A nanobody against Bartonella HxsD

The target was HxsD, a His-Xaa-Ser system protein from Bartonella. Its binding site lay across several beta strands, their adjoining loops and a neighbouring helix.

Target sequence: MSNRVILEFDCVVYSSTAIQKAAYRAMNFMLVHIDLNEEKIICICEPTSDADNDQFEKAIQEFKKDVLDYSLREKIRDETTPIRNLILGIAFSKTGAGSE

Starting nanobody sequence: EVQLQESGGGLVQAGGSLRLSCAASGSPISIYTVGWYRQAPGKQREVVAVITSSGGTWYVDSVKGRFTISRDNAKNTVYLQMNSLKPEDTAVYYCNVQDTDNPFNTEWGKGTLVTVSS

Folding the sequences together gives this model.
Amino acid sequence: MSNRVILEFDCVVYSSTAIQKAAYRAMNFMLVHIDLNEEKIICICEPTSDADNDQFEKAIQEFKKDVLDYSLREKIRDETTPIRNLILGIAFSKTGAGSE
Amino acid sequence: EVQLQESGGGLVQAGGSLRLSCAASGSPISIYTVGWYRQAPGKQREVVAVITSSGGTWYVDSVKGRFTISRDNAKNTVYLQMNSLKPEDTAVYYCNVQDTDNPFNTEWGKGTLVTVSS
Repeated sequence: MSNRVILEFDCVVYSSTAIQKAAYRAMNFMLVHIDLNEEKIICICEPTSDADNDQFEKAIQEFKKDVLDYSLREKIRDETTPIRNLILGIAFSKTGAGSE
Repeated sequence: EVQLQESGGGLVQAGGSLRLSCAASGSPISIYTVGWYRQAPGKQREVVAVITSSGGTWYVDSVKGRFTISRDNAKNTVYLQMNSLKPEDTAVYYCNVQDTDNPFNTEWGKGTLVTVSS
């Protein structure tokens, strides 16, 4: 069986955390070997012994989607964190002035 | 479409070195993810080293520090430098290219035999 798939993700665009979460969700149908370096994340994807070709192909497509979904969620969270911290700082300053 | 021809295999003593070549024709090698695989008698084919179209590299743990994959786009060729060879490296070595847009669209070379004697 020669159906191993190699995927590459740019560390500037995608996070290793997002890739790890996506790999965990894919474990029923494929094993993902992740090599993390400073510039690139290389994923070696192998089907499990029980996965047929259609299941493996679907797992690859779901994995790519999950990596994108998790990466976007992280970017949205990162973009809102400064605003959230600012809001908490203002609330703390105003509500805690002179009493605690 | 793309056609692959390996060369450089042979018989070598343990501790020796070989350089395998995977020459591509019909398409630029630079647009593919290229892998070296090996298959020992009675075992499944395993990936040994990978170089991506962007130049990222990967090695299986058993060859890290001993094998180096590289690409020469001008010669349309990918190399596997194999140093400090061990008898367990004995296998037929295959070159494989994987299409970036459709990774299930792959091409294989015919293979080259590497025998490492003790």

All structures and binding outcomes came from computed models of the complex, and none was measured. Residues are numbered sequentially along each chain, without an antibody numbering scheme. Every mutation was made in the nanobody, and each trial was built on and compared with the best design so far, called the incumbent.

Trial 1 made p.Trp58Lys in CDR2, where the tryptophan had rested against target Asp35, Ile42 and Ile44. The mutation was predicted to be severely damaging. No reliable pose emerged. Lysine could in principle pair with the aspartate, but it probably could not replace a broad ring covering the isoleucines.

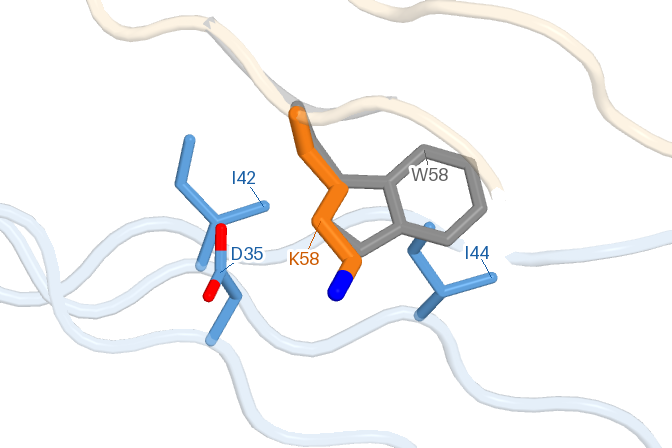
The p.Trp58Lys mutation, with the old side chain in gray, the new one in orange, and target Asp35, Ile42 and Ile44 in blue. These views use one predicted model apiece and draw its polar contacts as dashes; some don't hold up in repeat predictions, and the text doesn't count them.

Trial 2 introduced p.Ser54Leu, replacing a CDR2 serine that hydrogen-bonded to target Glu8. It scored far below the incumbent and could not be placed with confidence. Leucine has no hydroxyl, so the likely cost was trading a hydrogen bond for a greasy group beside a charge.

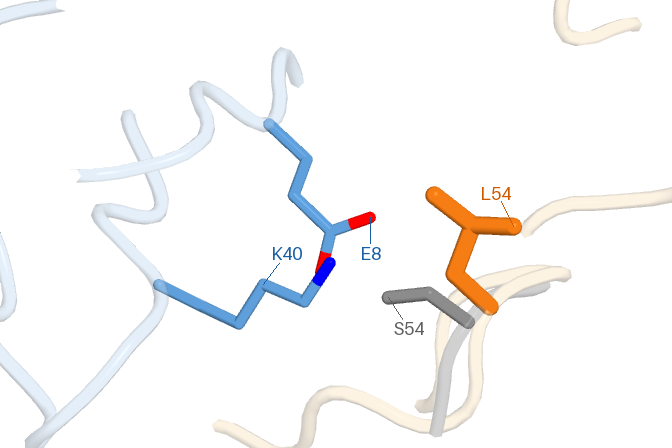
The p.Ser54Leu mutation beside target Glu8 and Lys40.

In trial 3, p.Val50Trp enlarged a CDR2 residue lying against target Ile6. The variant was predicted to bind much more weakly. Its pose was uncertain, but the indole may have been too large for the space that valine occupied.

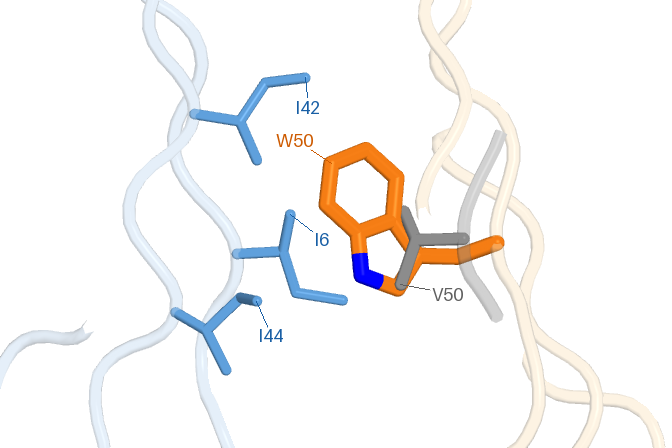
The p.Val50Trp mutation with target Ile6, Ile42 and Ile44.

Trial 4 combined p.Gly56Phe in CDR2 with p.Pro103Lys and p.Phe104Asn in CDR3. The glycine had grazed target Glu8 and Ile42, the proline had touched target Val5, and the phenylalanine had nestled among target Val5, Phe56, Glu57 and Ile60. The set scored below the incumbent, without a dependable pose. Lost nonpolar packing in CDR3 was a plausible cause, although no mutation was isolated.

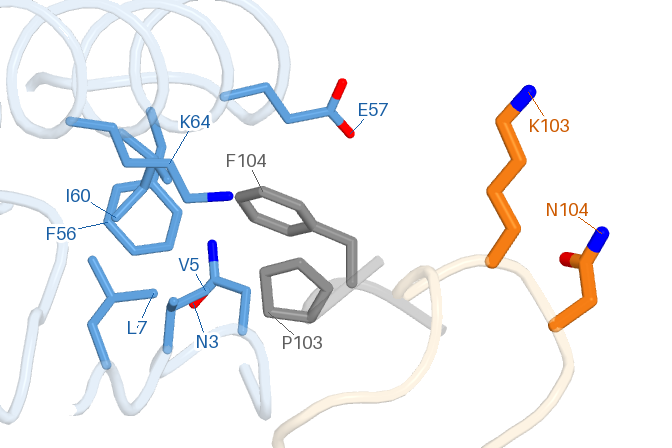
The p.Phe104Asn and p.Pro103Lys mutations, overlaid on the earlier pose near target Val5, Phe56, Glu57 and Ile60.

Trial 5 brought together p.Thr33Ser in CDR1 and p.Asn96Asp and p.Gln98Ala in CDR3. The threonine and glutamine had both contacted target Ile6, the glutamine also hydrogen-bonding to its backbone, while the asparagine had no consistent partner. The combination was expected to hurt.

The nanobody shifted. Its Ser33 bonded to target Glu8, its Glu46 formed a salt bridge with target Arg4, and its Tyr37, Val47 and Ala98 met target Ile6. These gains apparently did not offset the loss of the glutamine's backbone bond, the bonds from binder Thr52 and Ser54 to target Glu8, and the packing of binder Trp58 against target Ile42.

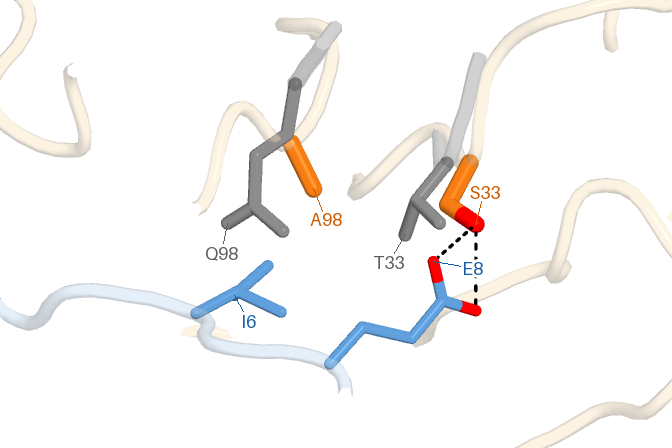
The p.Gln98Ala and p.Thr33Ser mutations near target Ile6 and Glu8, with the old binder overlaid on the new pose.

Trial 6 made p.Thr106Glu at a CDR3 position with no persistent target contact. It was predicted to be advantageous and was carried forward in the new incumbent. The glutamate only brushed target Ser2, so its contacts did not explain the gain.

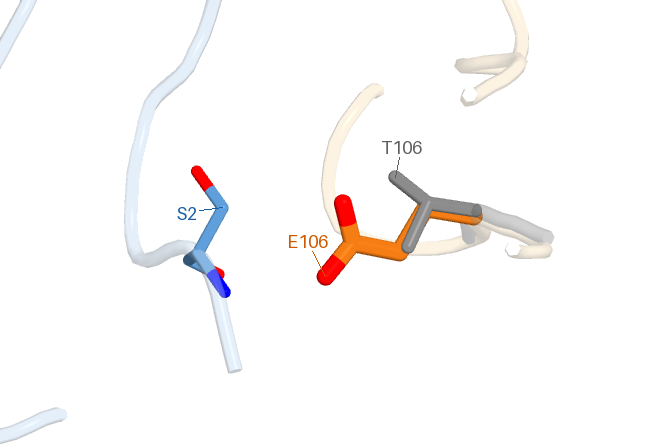
The p.Thr106Glu mutation beside target Ser2.

Trial 7 joined p.Thr52Val, p.Gly56Tyr and p.Phe104Tyr. In the incumbent, the CDR2 threonine hydrogen-bonded to target Glu8 and packed against both it and Ile42. The glycine skimmed target Glu8, Asn37 and Ile42, and the phenylalanine lay against target Val5 and the helix. The variant scored far lower, and its placement was unresolved. Removing a hydroxyl from a polar site, adding one to a largely nonpolar site, or crowding the loop could each have contributed.

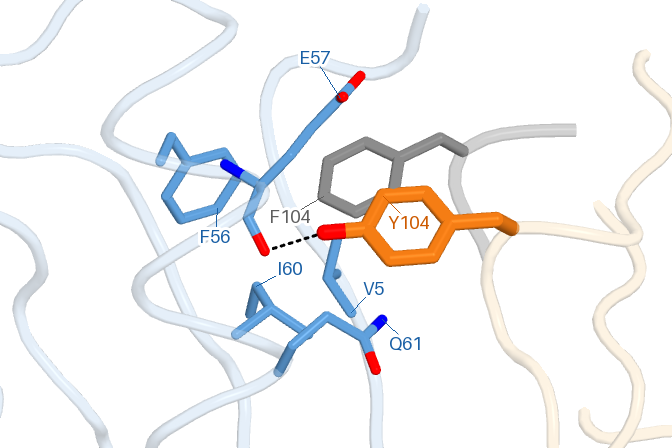
The p.Phe104Tyr mutation among target Val5, Phe56, Glu57, Ile60 and Gln61.

Trial 8 changed that same phenylalanine alone, through p.Phe104Trp. Weaker binding was predicted. Tryptophan kept contact with target Glu57 but lost Val5, Phe56 and Ile60, suggesting that the larger ring fitted poorly. New hydrogen bonds from binder Gln98 and Glu106 to target Ser2 did not appear to compensate.

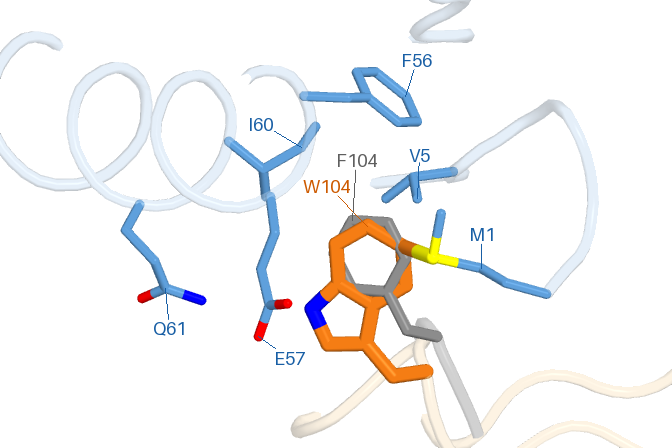
The p.Phe104Trp mutation with target Val5, Phe56, Glu57 and Ile60.

In trial 9, p.Thr33Ile replaced the CDR1 threonine touching target Ile6. It was predicted to be tolerated, scoring about level with the incumbent, and was not retained. Isoleucine kept the contact, while binder Gln98 gained packing against target Ile6 and lost a hydrogen bond to the backbone of target Arg4. These changes may have roughly cancelled.

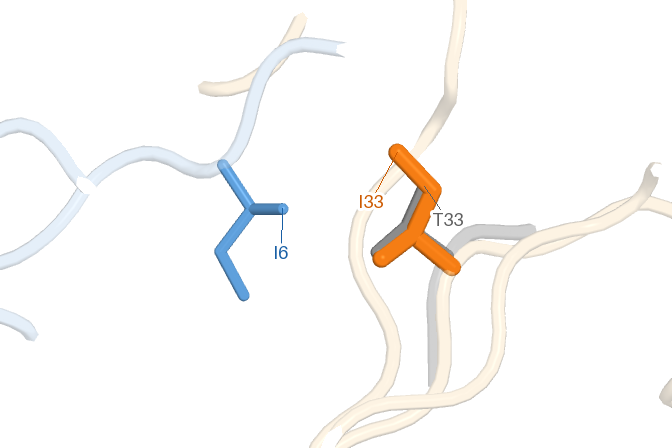
The p.Thr33Ile mutation next to target Ile6.

Trial 10 combined p.Val50Asn, p.Pro103Met and p.Glu106His, at positions that had respectively touched target Ile6, Val5 and, faintly, Ser2. Together they were predicted to be highly damaging, and the models gave no trustworthy pose. A polar amide against isoleucine, a looser CDR3 and the lost negative charge were all possible causes.

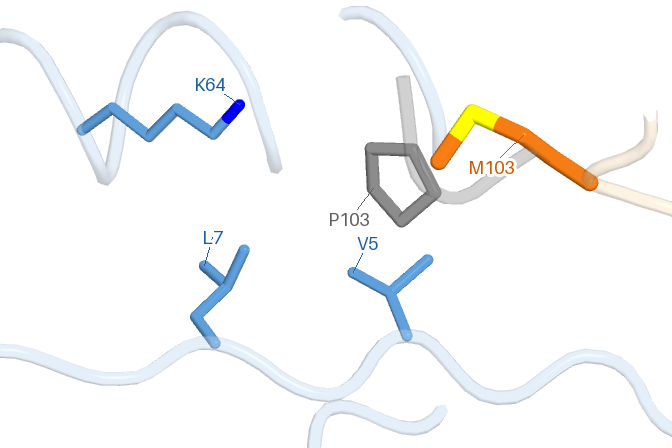
The p.Pro103Met mutation, overlaid on the earlier pose near target Val5, Leu7 and Lys64.

Trial 11 made p.Ser54Glu at the serine bonded to target Glu8. It scored far below the incumbent, with no reliable complex. Repulsion between carboxylates may have mattered, but leucine had also fared badly here, making the missing small hydrogen-bond donor the simpler shared explanation.

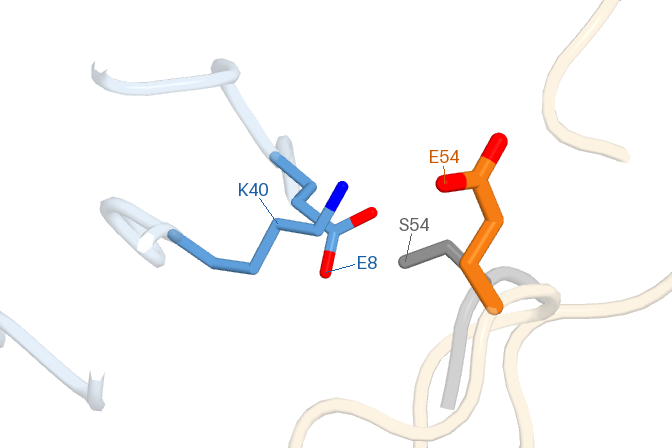
The p.Ser54Glu mutation, overlaid on the earlier pose beside target Glu8 and Lys40.

Trial 12 introduced p.Thr52Ile at the threonine that bonded to target Glu8 and leaned on Ile42. The mutation was expected to hurt. Isoleucine packed against target Glu8, Lys40 and Ile42 but offered no hydrogen bond, and binder Ser54 lost its bond to the glutamate too. Extra packing seemed a poor substitute for polar partners around that charge.

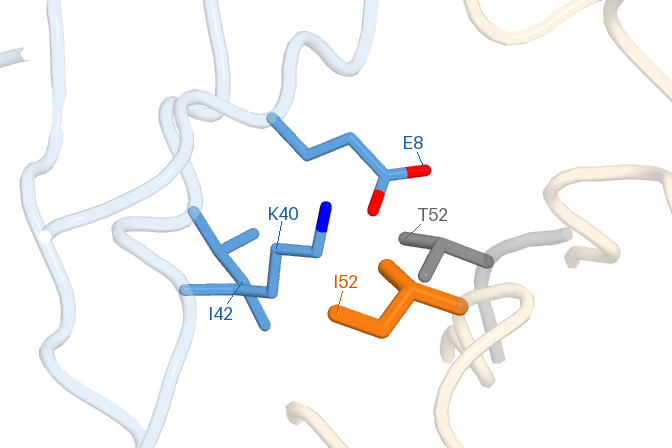
The p.Thr52Ile mutation with target Glu8, Lys40 and Ile42.

Trial 13 grouped p.Ser54Leu, p.Gly56Phe and p.Asp101Thr. The serine had bonded to target Glu8, the glycine had lightly touched target Glu8, Asn37 and Ile42, and the CDR3 aspartate had just reached target Lys64. Much weaker binding was predicted, and the pose was indeterminate. The serine mutation had been very damaging alone and might have sufficed here, leaving the effects of the others unknown.

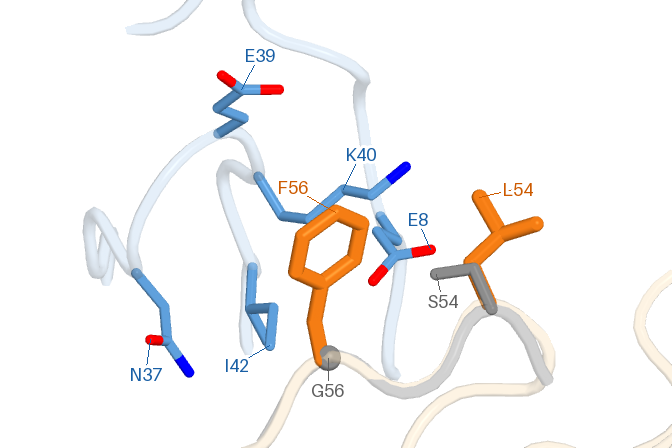
The p.Gly56Phe and p.Ser54Leu mutations, overlaid on the earlier pose near target Glu8, Asn37, Lys40 and Ile42.

In trial 14, p.Pro103Gly removed the CDR3 ring resting on target Val5. The variant scored far below the incumbent and had no convincing placement. Glycine both removes packing surface and frees the backbone, so it may also have unsettled the adjacent binder Phe104.

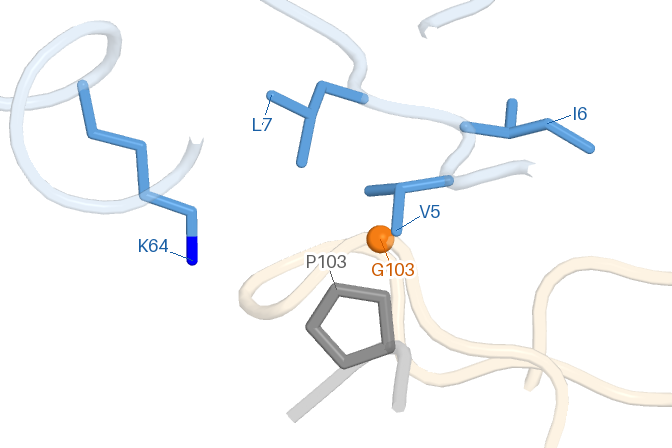
The p.Pro103Gly mutation, overlaid on the earlier pose with target Val5, Ile6, Leu7 and Lys64.

Trial 15 made p.Asp101Gln at the aspartate on the fringe of target Lys64. It was predicted to be neutral, and the incumbent stayed. Glutamine made similarly marginal contact, while binder Glu106 gained a hydrogen bond to the backbone of target Ser2. The aspartate's charge therefore seemed to contribute little.

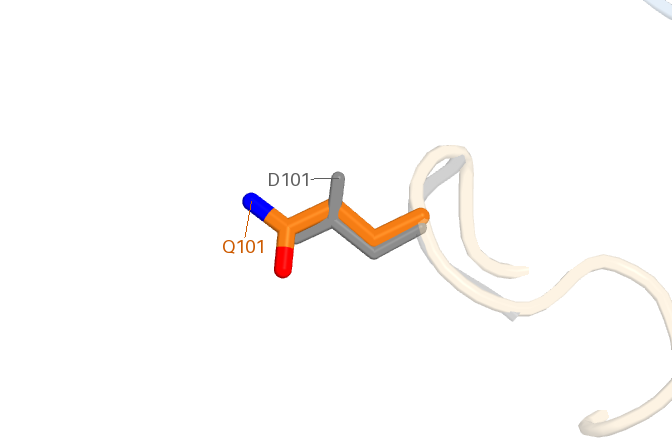
The p.Asp101Gln mutation, with no target residue near enough to be drawn.

Trial 16 altered CDR2 through p.Thr52Leu, p.Ser54Asp and p.Thr57Ile. The first two positions had hydrogen-bonded to target Glu8, and the backbone of the third to target Asn37. The set was expected to hurt badly, and no credible pose was found. Replacing the hydroxyls beside the glutamate was the likely problem, in keeping with the earlier single mutations.

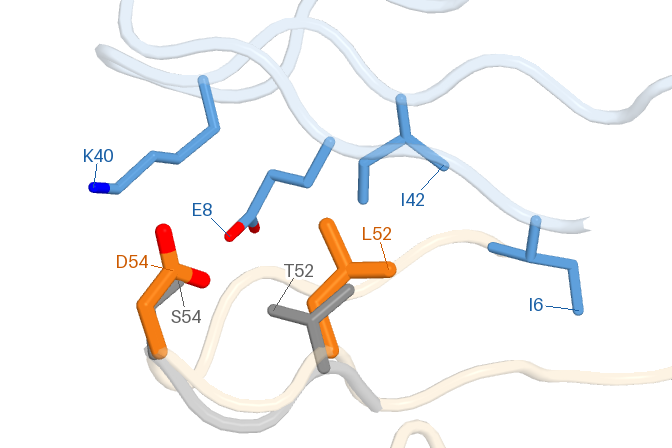
The p.Thr52Leu and p.Ser54Asp mutations, overlaid on the earlier pose near target Ile6, Glu8, Lys40 and Ile42.

Trial 17 introduced p.Phe104Thr at the ring contacting target Val5, Phe56, Glu57 and Ile60. This was predicted to be severely damaging and left the pose in doubt. Threonine was probably too short to span strand and helix. Taken with the tryptophan result, this suggested a site selective for size and shape.

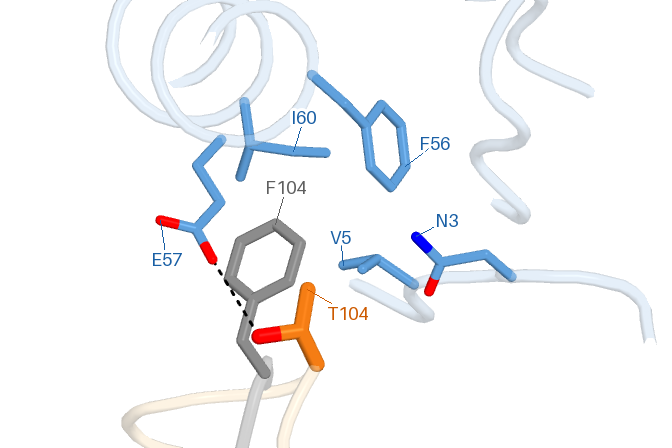
The p.Phe104Thr mutation among target Asn3, Val5, Phe56, Glu57 and Ile60.

In trial 18, p.Thr52Ser trimmed a methyl group from the threonine contacting target Glu8 and Ile42. The variant scored far below the incumbent and could not be positioned reliably. A hydroxyl alone was apparently insufficient. Since isoleucine had also scored lower, the position probably needed both the hydroxyl and the branch that could orient it.

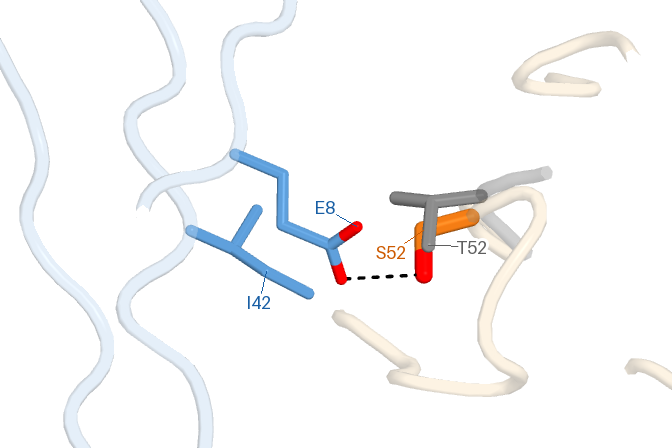
The p.Thr52Ser mutation beside target Glu8 and Ile42.

Trial 19 combined p.Thr33Ile, p.Thr57Leu and p.Trp58Tyr. Binder Thr33 had touched target Ile6, the backbone of binder Thr57 had bonded to target Asn37, and the tryptophan had covered target Asp35, Ile42 and Ile44. The variant was predicted to bind much more tightly and became the incumbent.

Each new residue kept its predecessor's contacts, and the tyrosine also reached target His33. Binder Val47 gained packing against target Ile44, while binder Gln98 again exchanged its bond to the target Arg4 backbone for packing against Ile6. A closer fit over the strands was a plausible reason. Because p.Thr33Ile alone had been neutral, the gain probably involved one or both CDR2 mutations, but their shares could not be separated.

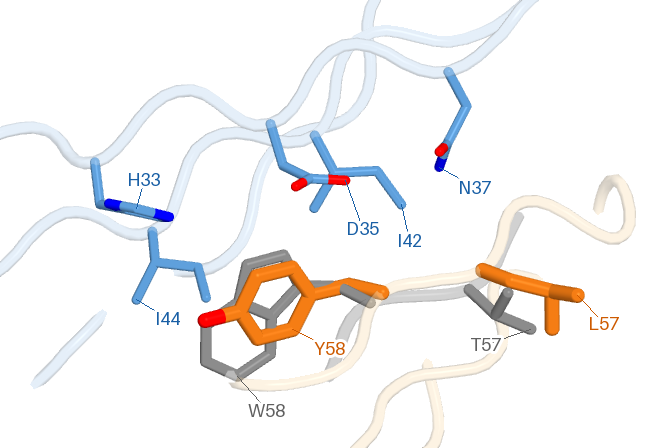
The p.Trp58Tyr and p.Thr57Leu mutations with target His33, Asp35, Asn37, Ile42 and Ile44.

The best design overall thus carried p.Thr33Ile, p.Thr57Leu, p.Trp58Tyr and p.Thr106Glu. It scored far above the starting nanobody, although confidence in its predicted interface was only moderate.

Final nanobody sequence: EVQLQESGGGLVQAGGSLRLSCAASGSPISIYIVGWYRQAPGKQREVVAVITSSGGLYYVDSVKGRFTISRDNAKNTVYLQMNSLKPEDTAVYYCNVQDTDNPFNEEWGKGTLVTVSS

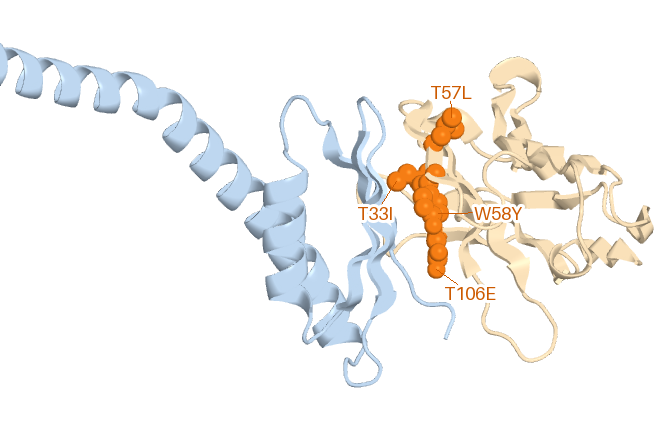
The whole final complex, with the target in pale blue, the binder in pale orange, and side chains that differ from the start as orange spheres.

The predictions favored a binder that met target Glu8 with small hydroxyl side chains, specifically Thr52 and Ser54, and covered the nearby nonpolar surface closely. Binder Ile33, Val50 and Gln98 surrounded target Ile6, with the glutamine also bonding to its backbone. An aromatic ring at binder position 58 suited target Ile42 and Ile44. In the best design this was tyrosine, beside a Leu57 whose backbone held target Asn37.

In CDR3, the models favored Pro103 against target Val5 and Phe104 between that valine and the helix. They also preferred glutamate to threonine at binder position 106. In the final model it formed a salt bridge with target Arg4, which the binder's framework Tyr37 also engaged.

Binder positions 33 and 101 each tolerated a substitution. The choices predicted to be worth avoiding were nonpolar or acidic replacements for the hydroxyls facing target Glu8 and, in the binder, serine at 52, a bulky ring at 50, lysine at 58, glycine at 103, and either a larger ring or a small polar side chain at 104.